Our target was a universal stress protein from Chlamydiia, or possibly one domain of it. The site combined helices, the edge of a sheet and several loops, offering both nonpolar patches and charged side chains.

The target sequence was: MVYQHILFAADLIDEDDEPVSRKALELKKMNNSAISIVHAVEIPTGYGDSYEMPVVSQWQKDLEASLMGRLESLAEKIDVDKANIHLKIGPPKNLILDVAQEIGADLIVVGSHGRHGLSLMLLGSTSTAVLHGAKCDVLAVRV

We started from this helical minibinder of 64 residues: MSEEEREKLARYPEVVRHWLEDPEPRAQLIGSRALLEVVIELFAKSEDPEVQEVRRELIEELER

Structure prediction before any mutation:
Amino acid sequence: MVYQHILFAADLIDEDDEPVSRKALELKKMNNSAISIVHAVEIPTGYGDSYEMPVVSQWQKDLEASLMGRLESLAEKIDVDKANIHLKIGPPKNLILDVAQEIGADLIVVGSHGRHGLSLMLLGSTSTAVLHGAKCDVLAVRV
Amino acid sequence: MSEEEREKLARYPEVVRHWLEDPEPRAQLIGSRALLEVVIELFAKSEDPEVQEVRRELIEELER
């Protein structure tokens, strides 16, 4: 099987991402594939609507910039072109799959655990949703 | 850091405290370890003791 375009769905947690990113890079090299990276996250936006809207809006922008910085740093480690870096604000379950479809990924690489970690018998909720909804192969890398 | 940036950092802890008090924003914040770490890192830049108090609270959430 030769993959043409790999999508790495990163958690942006150094210790969790390290084994997953290493596997994604190995697969990129073995298949001479294109590679893209995505992080999807919900950021709270509501705070009594009109209540200090400029502060809330700037706060969201600062959080997004920091998340993008982490994502770009990780992308550099595995030679992902800047055009292939995706930060999506919203539900991870849907947005990772949307990116995969938009770019024509034929492999999605994810970690096996979410924030709270599950037993070795269970996948995290995001990884489970990706596995169920993907139209392509999914590789869950043990973290 | 500019005076504008310092003023914004002084107001961000109040936003975060309200997030922690309301179930839905709280779940969104603590449900992403990456988001929590980013907030903690941003607050580390401030010398304001009130900012640091909220930062310590977030570190406790991260460690749960």
């Amino acid at each position: 099987m030769v993959y043409q375009h790999i999508l790495f769905a990163a958690d942006l947690i150094d210790e969790d991402d390290e084994p997953v990113s290493r596997k994604a890079l190995e697969l990129k090299k073995m298949n001479n594939s294109a590679i893209s990276i995505v992080h999807a996250v919900e950021i709270p936006t509501g705070y009594g609507d009109s209540y200090e809207m400029p502060v809330v809006s700037q706060w969201q922008k600062d959080l997004e910039a920091s998340l993008m910085g982490r994502l770009e740093s990780l992308a550099e480690k595995i030679d992902v072109d800047k055009a292939n870096i995706h930060l999506k604000i919203g539900p991870p379950k849907n947005l990772i799959l949307d990116v995969a479809q938009e770019i024509g990924a034929d492999l999605i690489v994810v970690g096996s655990h979410g924030r709270h970690g599950l037993s070795l018998m269970l996948l995290g909720s995001t990884s489970t949703a990706v596995l169920h909804g993907a139209k392509c192969d999914v590789l869950a890398v043990r973290v | 850091m500019s005076e504008e940036e310092r003023e914004k950092l002084a107001r961000y802890p109040e936003v975060v405290r309200h997030w922690l008090e309301d179930p839905e924003p709280r779940a969104q914040l603590i449900g992403s370890r990456a988001l929590l770490e980013v907030v903690i890192e941003l607050f580390a830049k401030s010398e304001d003791p009130e900012v640091q108090e909220v930062r310590r609270e977030l570190i406790e959430e991260l460690e749960r």

Every structure and outcome here came from a prediction model, and real binding may differ.

At the start, the binder's first and third helices gathered around the target's Trp59. Its second helix lay by the target's Pro44 loop, and its third also reached the target's Glu15, Arg70 and Arg115. A script chose the mutations, always making them on the best design so far, which was also the basis for comparison.

We began with L20A+R33L, which was predicted to be very harmful. The binder's Arg33 had rested against the target's Ile13 and Arg115 and formed a salt bridge with Glu15, something leucine cannot do. Binder Leu20 had made no steady contact, though it could have supported the fold. The model could not place this variant reliably, so there were no new contacts to examine.

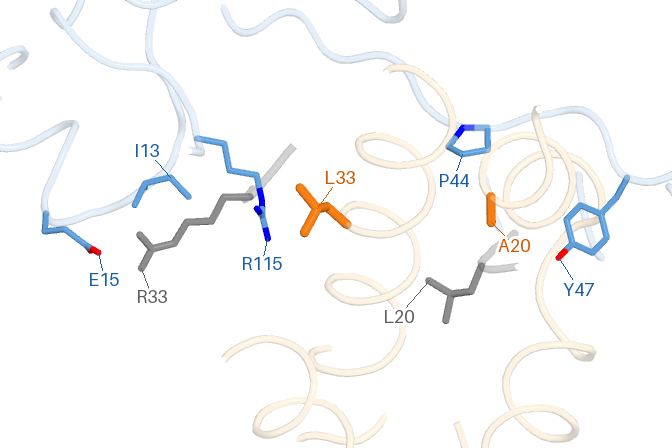
L20A+R33L laid onto the earlier pose near target Ile13, Glu15 and Arg115, with old side chains gray, new ones orange and target residues blue. These views use one predicted model apiece and draw its polar contacts as dashes; some don't hold up in repeat predictions, and the text doesn't count them.

R33L+F43I was also a far poorer predicted binder, again with no trustworthy pose. Besides losing the arginine, the binder gave up the Phe43 ring that had touched the target's Trp59. The shared mutation cast suspicion on R33L, although it was never tested alone.

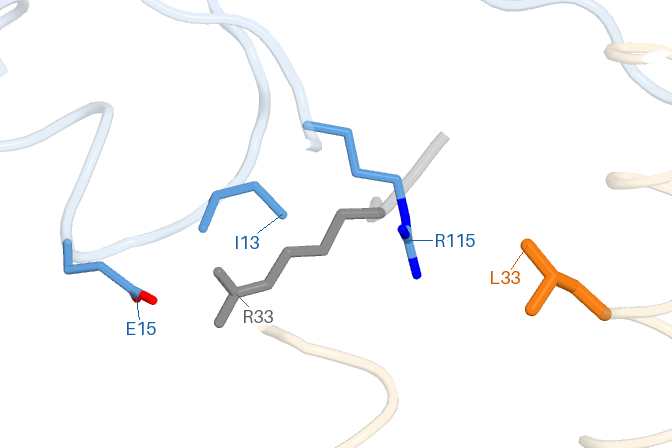
R33L laid onto the earlier pose, beside target Ile13, Glu15 and Arg115.

With L35Y+E37N, predicted affinity fell sharply. The binder's Leu35 had nestled against the target's Ile43 and Leu63, and tyrosine reached Val41 and Pro44 as well. Binder Asn37 exchanged a salt bridge with the target's Arg70 for a hydrogen bond to the Ile13 backbone. Meanwhile, binder Val15, Trp19 and Pro25 each lost a contact, suggesting that the bulkier ring may have crowded its neighbours.

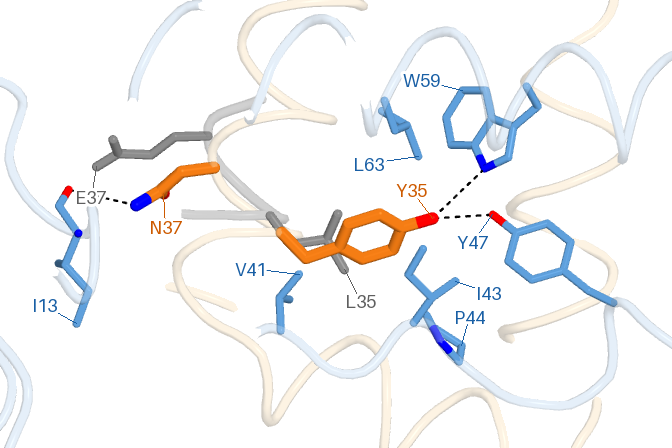
L35Y+E37N, with target Ile13, Val41, Ile43, Pro44 and Leu63.

Y12Q+Q28V underperformed badly in silico. The binder's Tyr12 had covered the target's Val55, Trp59 and Asp62, hydrogen-bonding to the aspartate, whereas glutamine kept only Trp59. Binder Val28 still touched the target's Glu42 and Pro44, so the clearer local loss was at position 12. Farther away, the binder's Arg33 lost its salt bridge to Glu15.

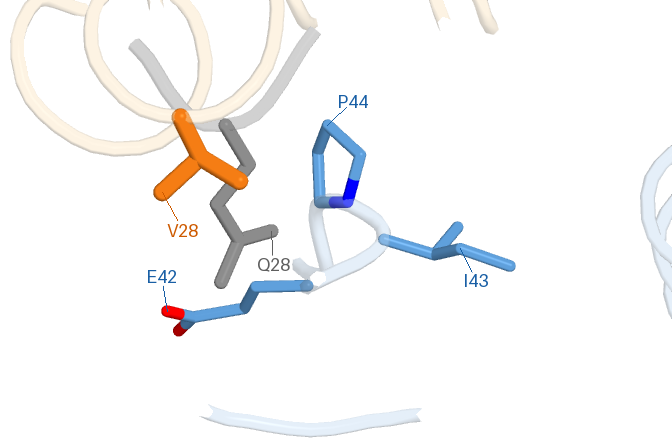
Q28V, beside target Glu42, Ile43 and Pro44.

H18A+V39L was predicted to diminish binding. Binder Ala18 still met the target's Tyr47, as histidine had, and binder Leu39 added the target's Leu63 to the existing Trp59 contact. Yet the binder's Ile30, Arg33 and Leu35 lost interactions with the target's Arg115, Glu15 and Ile43, respectively. Perhaps the longer side chain at 39 nudged the helix out of place.

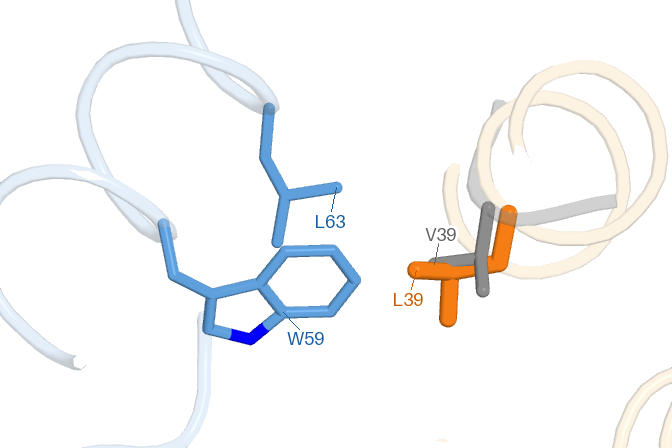
V39L, next to target Trp59 and Leu63.

P25M+V39A was predicted to boost binding greatly. The binder's Pro25 had touched the target's Pro44, and the flexible methionine extended along that loop to Gly46. Binder Ala39 kept the Trp59 contact with less bulk. The binder's first helix also gained ground, with Tyr12 reaching the target's Gln58, Val15 reaching Val56 and Trp19 reaching Gln60, although backbone hydrogen bonds to the target's Arg115 were lost. A smaller residue at 39 may have let the helices settle better, but the credit belonged to the pair. Both mutations were carried forward in the new best design so far.

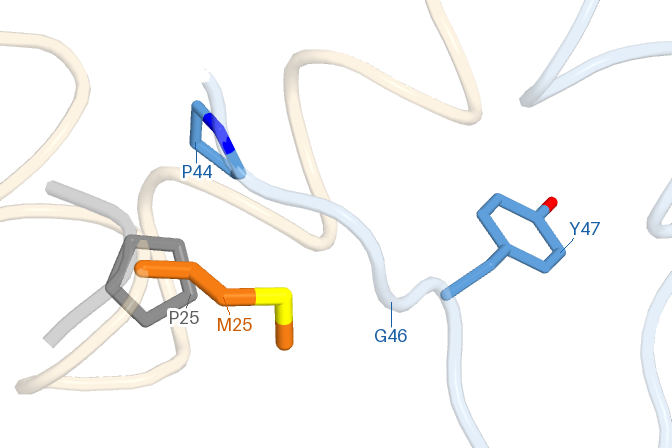
P25M, with target Pro44, Gly46 and Tyr47.

V15L+L42R was a much poorer predicted binder. The binder's Val15 had sat among the target's Tyr47, Val55, Val56 and Trp59, and leucine lost Val55. Binder Arg42 gave up the target's Leu63 but formed a salt bridge with Asp62. The binder's Tyr12 also drew away from the target's Gln58 and Asp62, as might happen if a larger residue at 15 propped up the first helix.

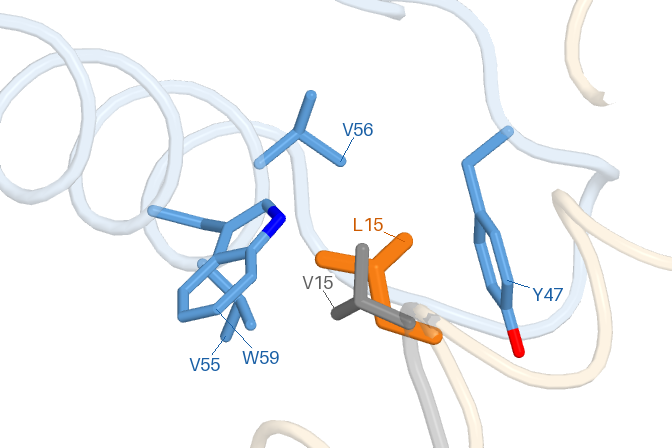
V15L, among target Tyr47, Val55, Val56 and Trp59.

Q28Y+A34Y was predicted to be severely harmful, and the model found no dependable arrangement for the complex. In the best design so far, binder Gln28 hydrogen-bonded to the target's Glu42, and binder Ala34 lay against the target's Leu12. There may have been no room for a ring where a methyl group had fitted, but either tyrosine could have been responsible.

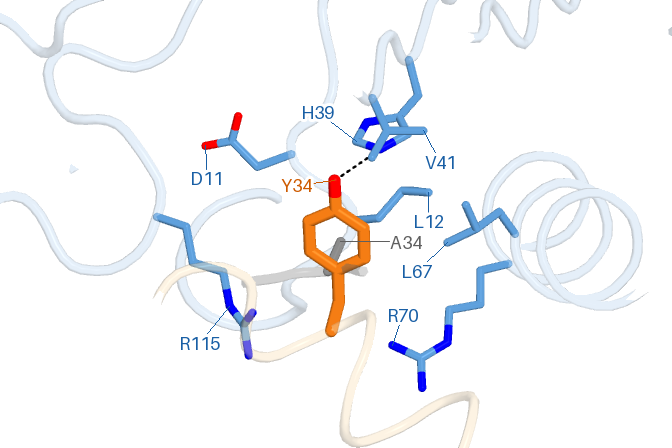
A34Y, with target residues including Asp11, Leu12, His39, Val41 and Arg115.

Predicted affinity fell steeply with Y12L+Q28W. Binder Leu12 retained only the target's Trp59, losing Val55, Gln58 and the hydrogen bond to Asp62. Binder Trp28 touched the target's Pro44 but no longer met Glu42. Both positions had thus traded a polar partnership for a narrower, nonpolar contact.

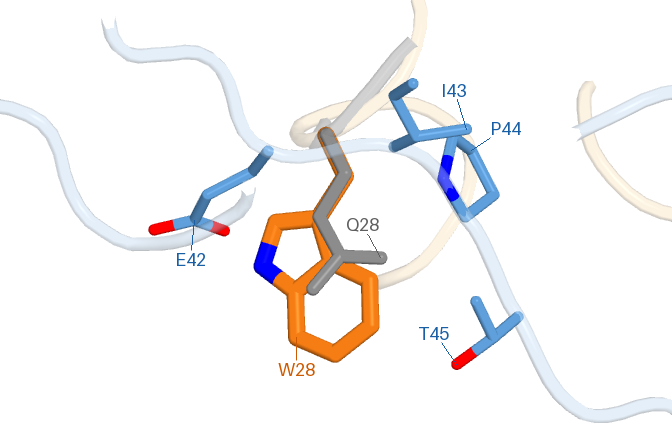
Q28W, by target Glu42, Ile43, Pro44 and Thr45.

L29H+A39L underperformed by a wide margin in silico. Binder Leu29 had only grazed the target's Pro44, and histidine made a hydrogen bond to Glu42. But binder Leu39 touched the target's Leu63 in place of Trp59, and the whole pose shifted, bringing the binder's Tyr12 and Val15 over to the target's Pro44. This fitted the idea that leucine was too large at 39, though the histidine may have contributed.

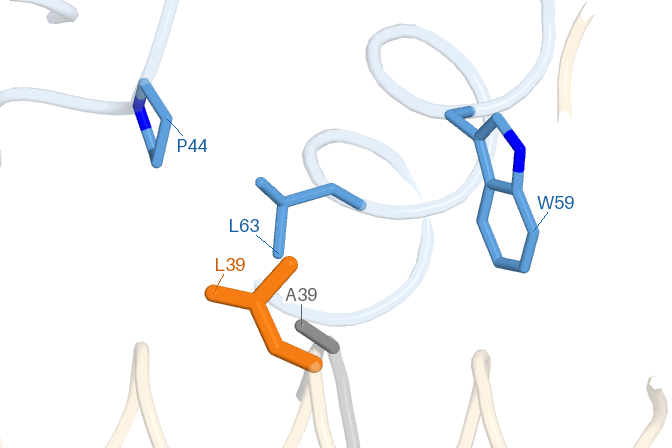
A39L, with target Pro44, Trp59 and Leu63.

Y12F+L42Y was predicted to diminish binding substantially. Without the hydroxyl, binder Phe12 could not hydrogen-bond to the target's Asp62, and it kept only Trp59. Binder Tyr42 took up a hydrogen bond to that aspartate but lost the Trp59 contact that leucine had made. Binder Val16 also left the tryptophan, so the nonpolar centre of the interface appeared to loosen.

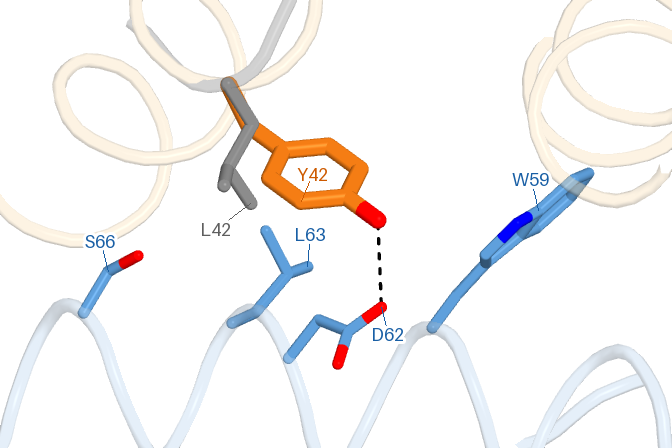
L42Y, near target Trp59, Asp62, Leu63 and Ser66.

P13A+L42R was a better predicted binder. Neither proline nor alanine at binder position 13 made steady contact with the target. Binder Arg42 gave up the target's Leu63 but stayed against Trp59 and formed a salt bridge with Asp62, a natural arrangement for a long side chain with a charged tip. The binder's Lys8 lost its own bridge to Asp62, while its Arg33 gained one to the target's Asp16. Since L42R had also appeared alongside V15L, that earlier loss now seemed more likely to stem from Leu15, although Ala13 might have helped here through the shape of the helix. This became the best design so far, with both mutations retained.

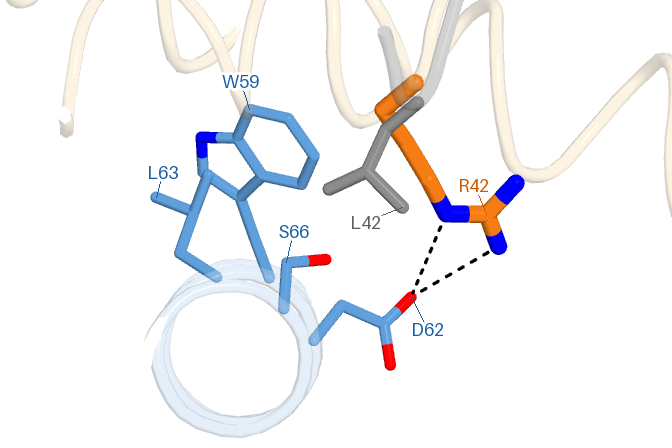
L42R, near target Trp59, Asp62, Leu63 and Ser66.

E14L+L62K was predicted to be harmless, leaving binding about the same. The binder's Glu14 and Leu62 had merely brushed the target's Tyr47 and Arg115, and neither replacement made a lasting contact. These peripheral positions apparently contributed little, and the mutations were not kept.

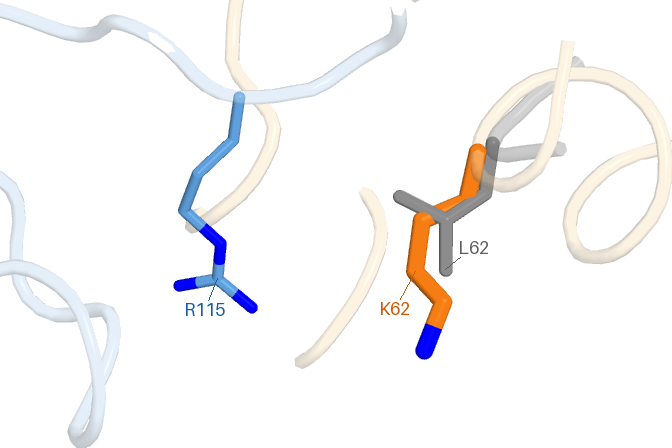
L62K, with target Arg115.

For R11A+L36W, predicted affinity fell a long way. The binder's Arg11 had leaned on the target's Val55, which alanine scarcely reached. Binder Leu36 had skimmed the target's Arg115, and tryptophan found no steady partner. Elsewhere, binder Gln28 lost its hydrogen bond to the target's Glu42, and binder Arg33 lost its salt bridges to Glu15 and Asp16. The local contacts did not explain those more distant losses.

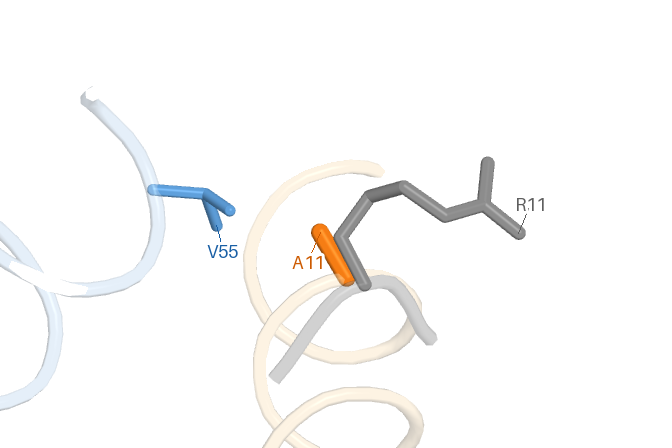
R11A, beside target Val55.

R33I+E37F was predicted to be highly harmful and yielded no reliable pose. Nonpolar side chains replaced both the binder's Arg33, which had paired with the target's Glu15 and Asp16, and its Glu37, which had paired with Arg70. The likely cost was the loss of charge matching along this side of the site.

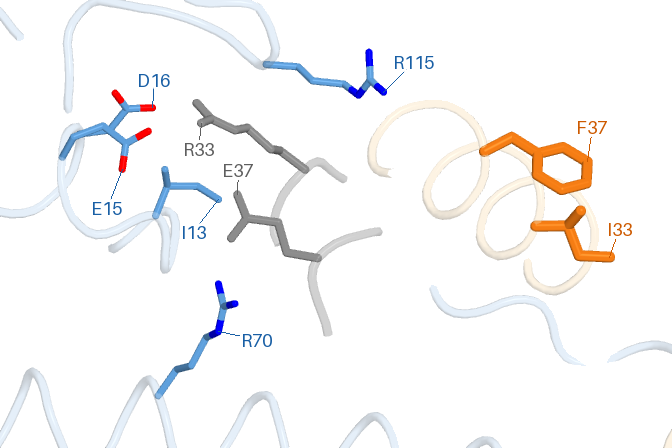
R33I+E37F laid onto the earlier pose, with target Ile13, Glu15, Asp16, Arg70 and Arg115.

Q28R+A39S left predicted affinity essentially unchanged. Binder Arg28 kept the target's Glu42 and Pro44, turning the hydrogen bond with the glutamate into a salt bridge. Binder Ser39, still small, stayed against Trp59, and binder Met25 additionally reached the target's Thr45. These looked like workable alternatives, but they were not carried forward.

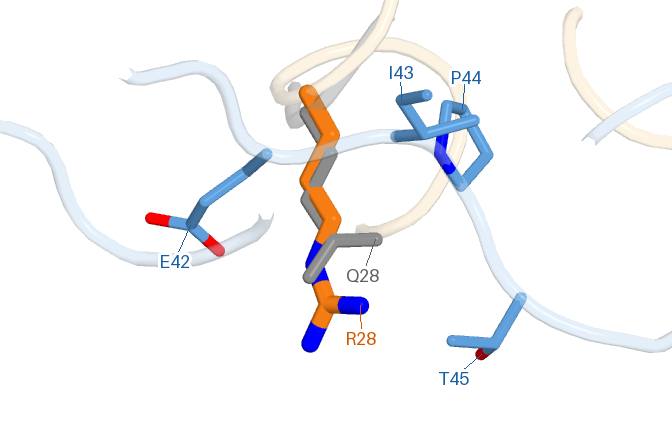
Q28R, beside target Glu42, Ile43, Pro44 and Thr45.

The best design overall therefore carried P13A+P25M+V39A+L42R. It was a far better predicted binder than the start, with a confidently modelled interface.

Its sequence was: MSEEEREKLARYAEVVRHWLEDPEMRAQLIGSRALLEVAIERFAKSEDPEVQEVRRELIEELER

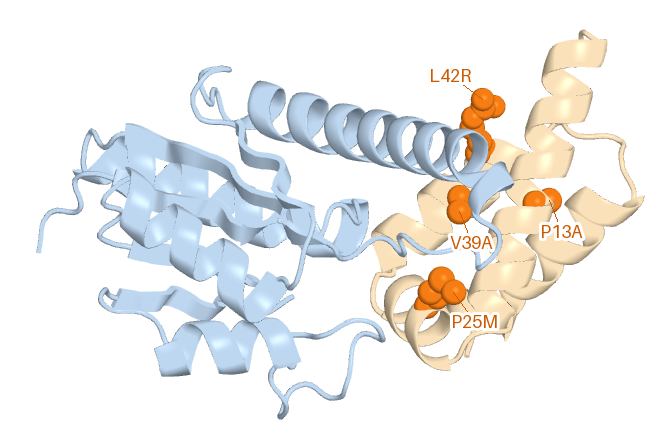
The whole final complex, with the target pale blue, the binder pale orange and the side chains changed from the start as orange spheres.

So what did this target want? Because mutations always came in pairs, the answer for any single position remained an inference. The predictions favored a snug, largely nonpolar surface around the target's Trp59, built from binder Tyr12, Val15, Val16, Trp19, Ala39 and Phe43. Position 12 did best as tyrosine, supplying both a ring and a hydrogen bond to the target's Asp62. Position 15 favored valine, and position 39 something small, such as alanine or serine. Beside the target's Pro44 loop, the predictions favored methionine at binder position 25 and a long polar residue, glutamine or arginine, at 28 to meet Glu42.

Around that centre they favored matched charges: binder Arg33 for the target's Glu15 and Asp16, binder Glu37 and Glu41 for Arg70, and binder Arg42 for Asp62. They argued against nonpolar replacements at binder positions 28, 33 and 37, and against extra bulk at 15, 34, 35 and 39, where a larger side chain could gain a local contact or crowd the site while the modelled fit worsened overall.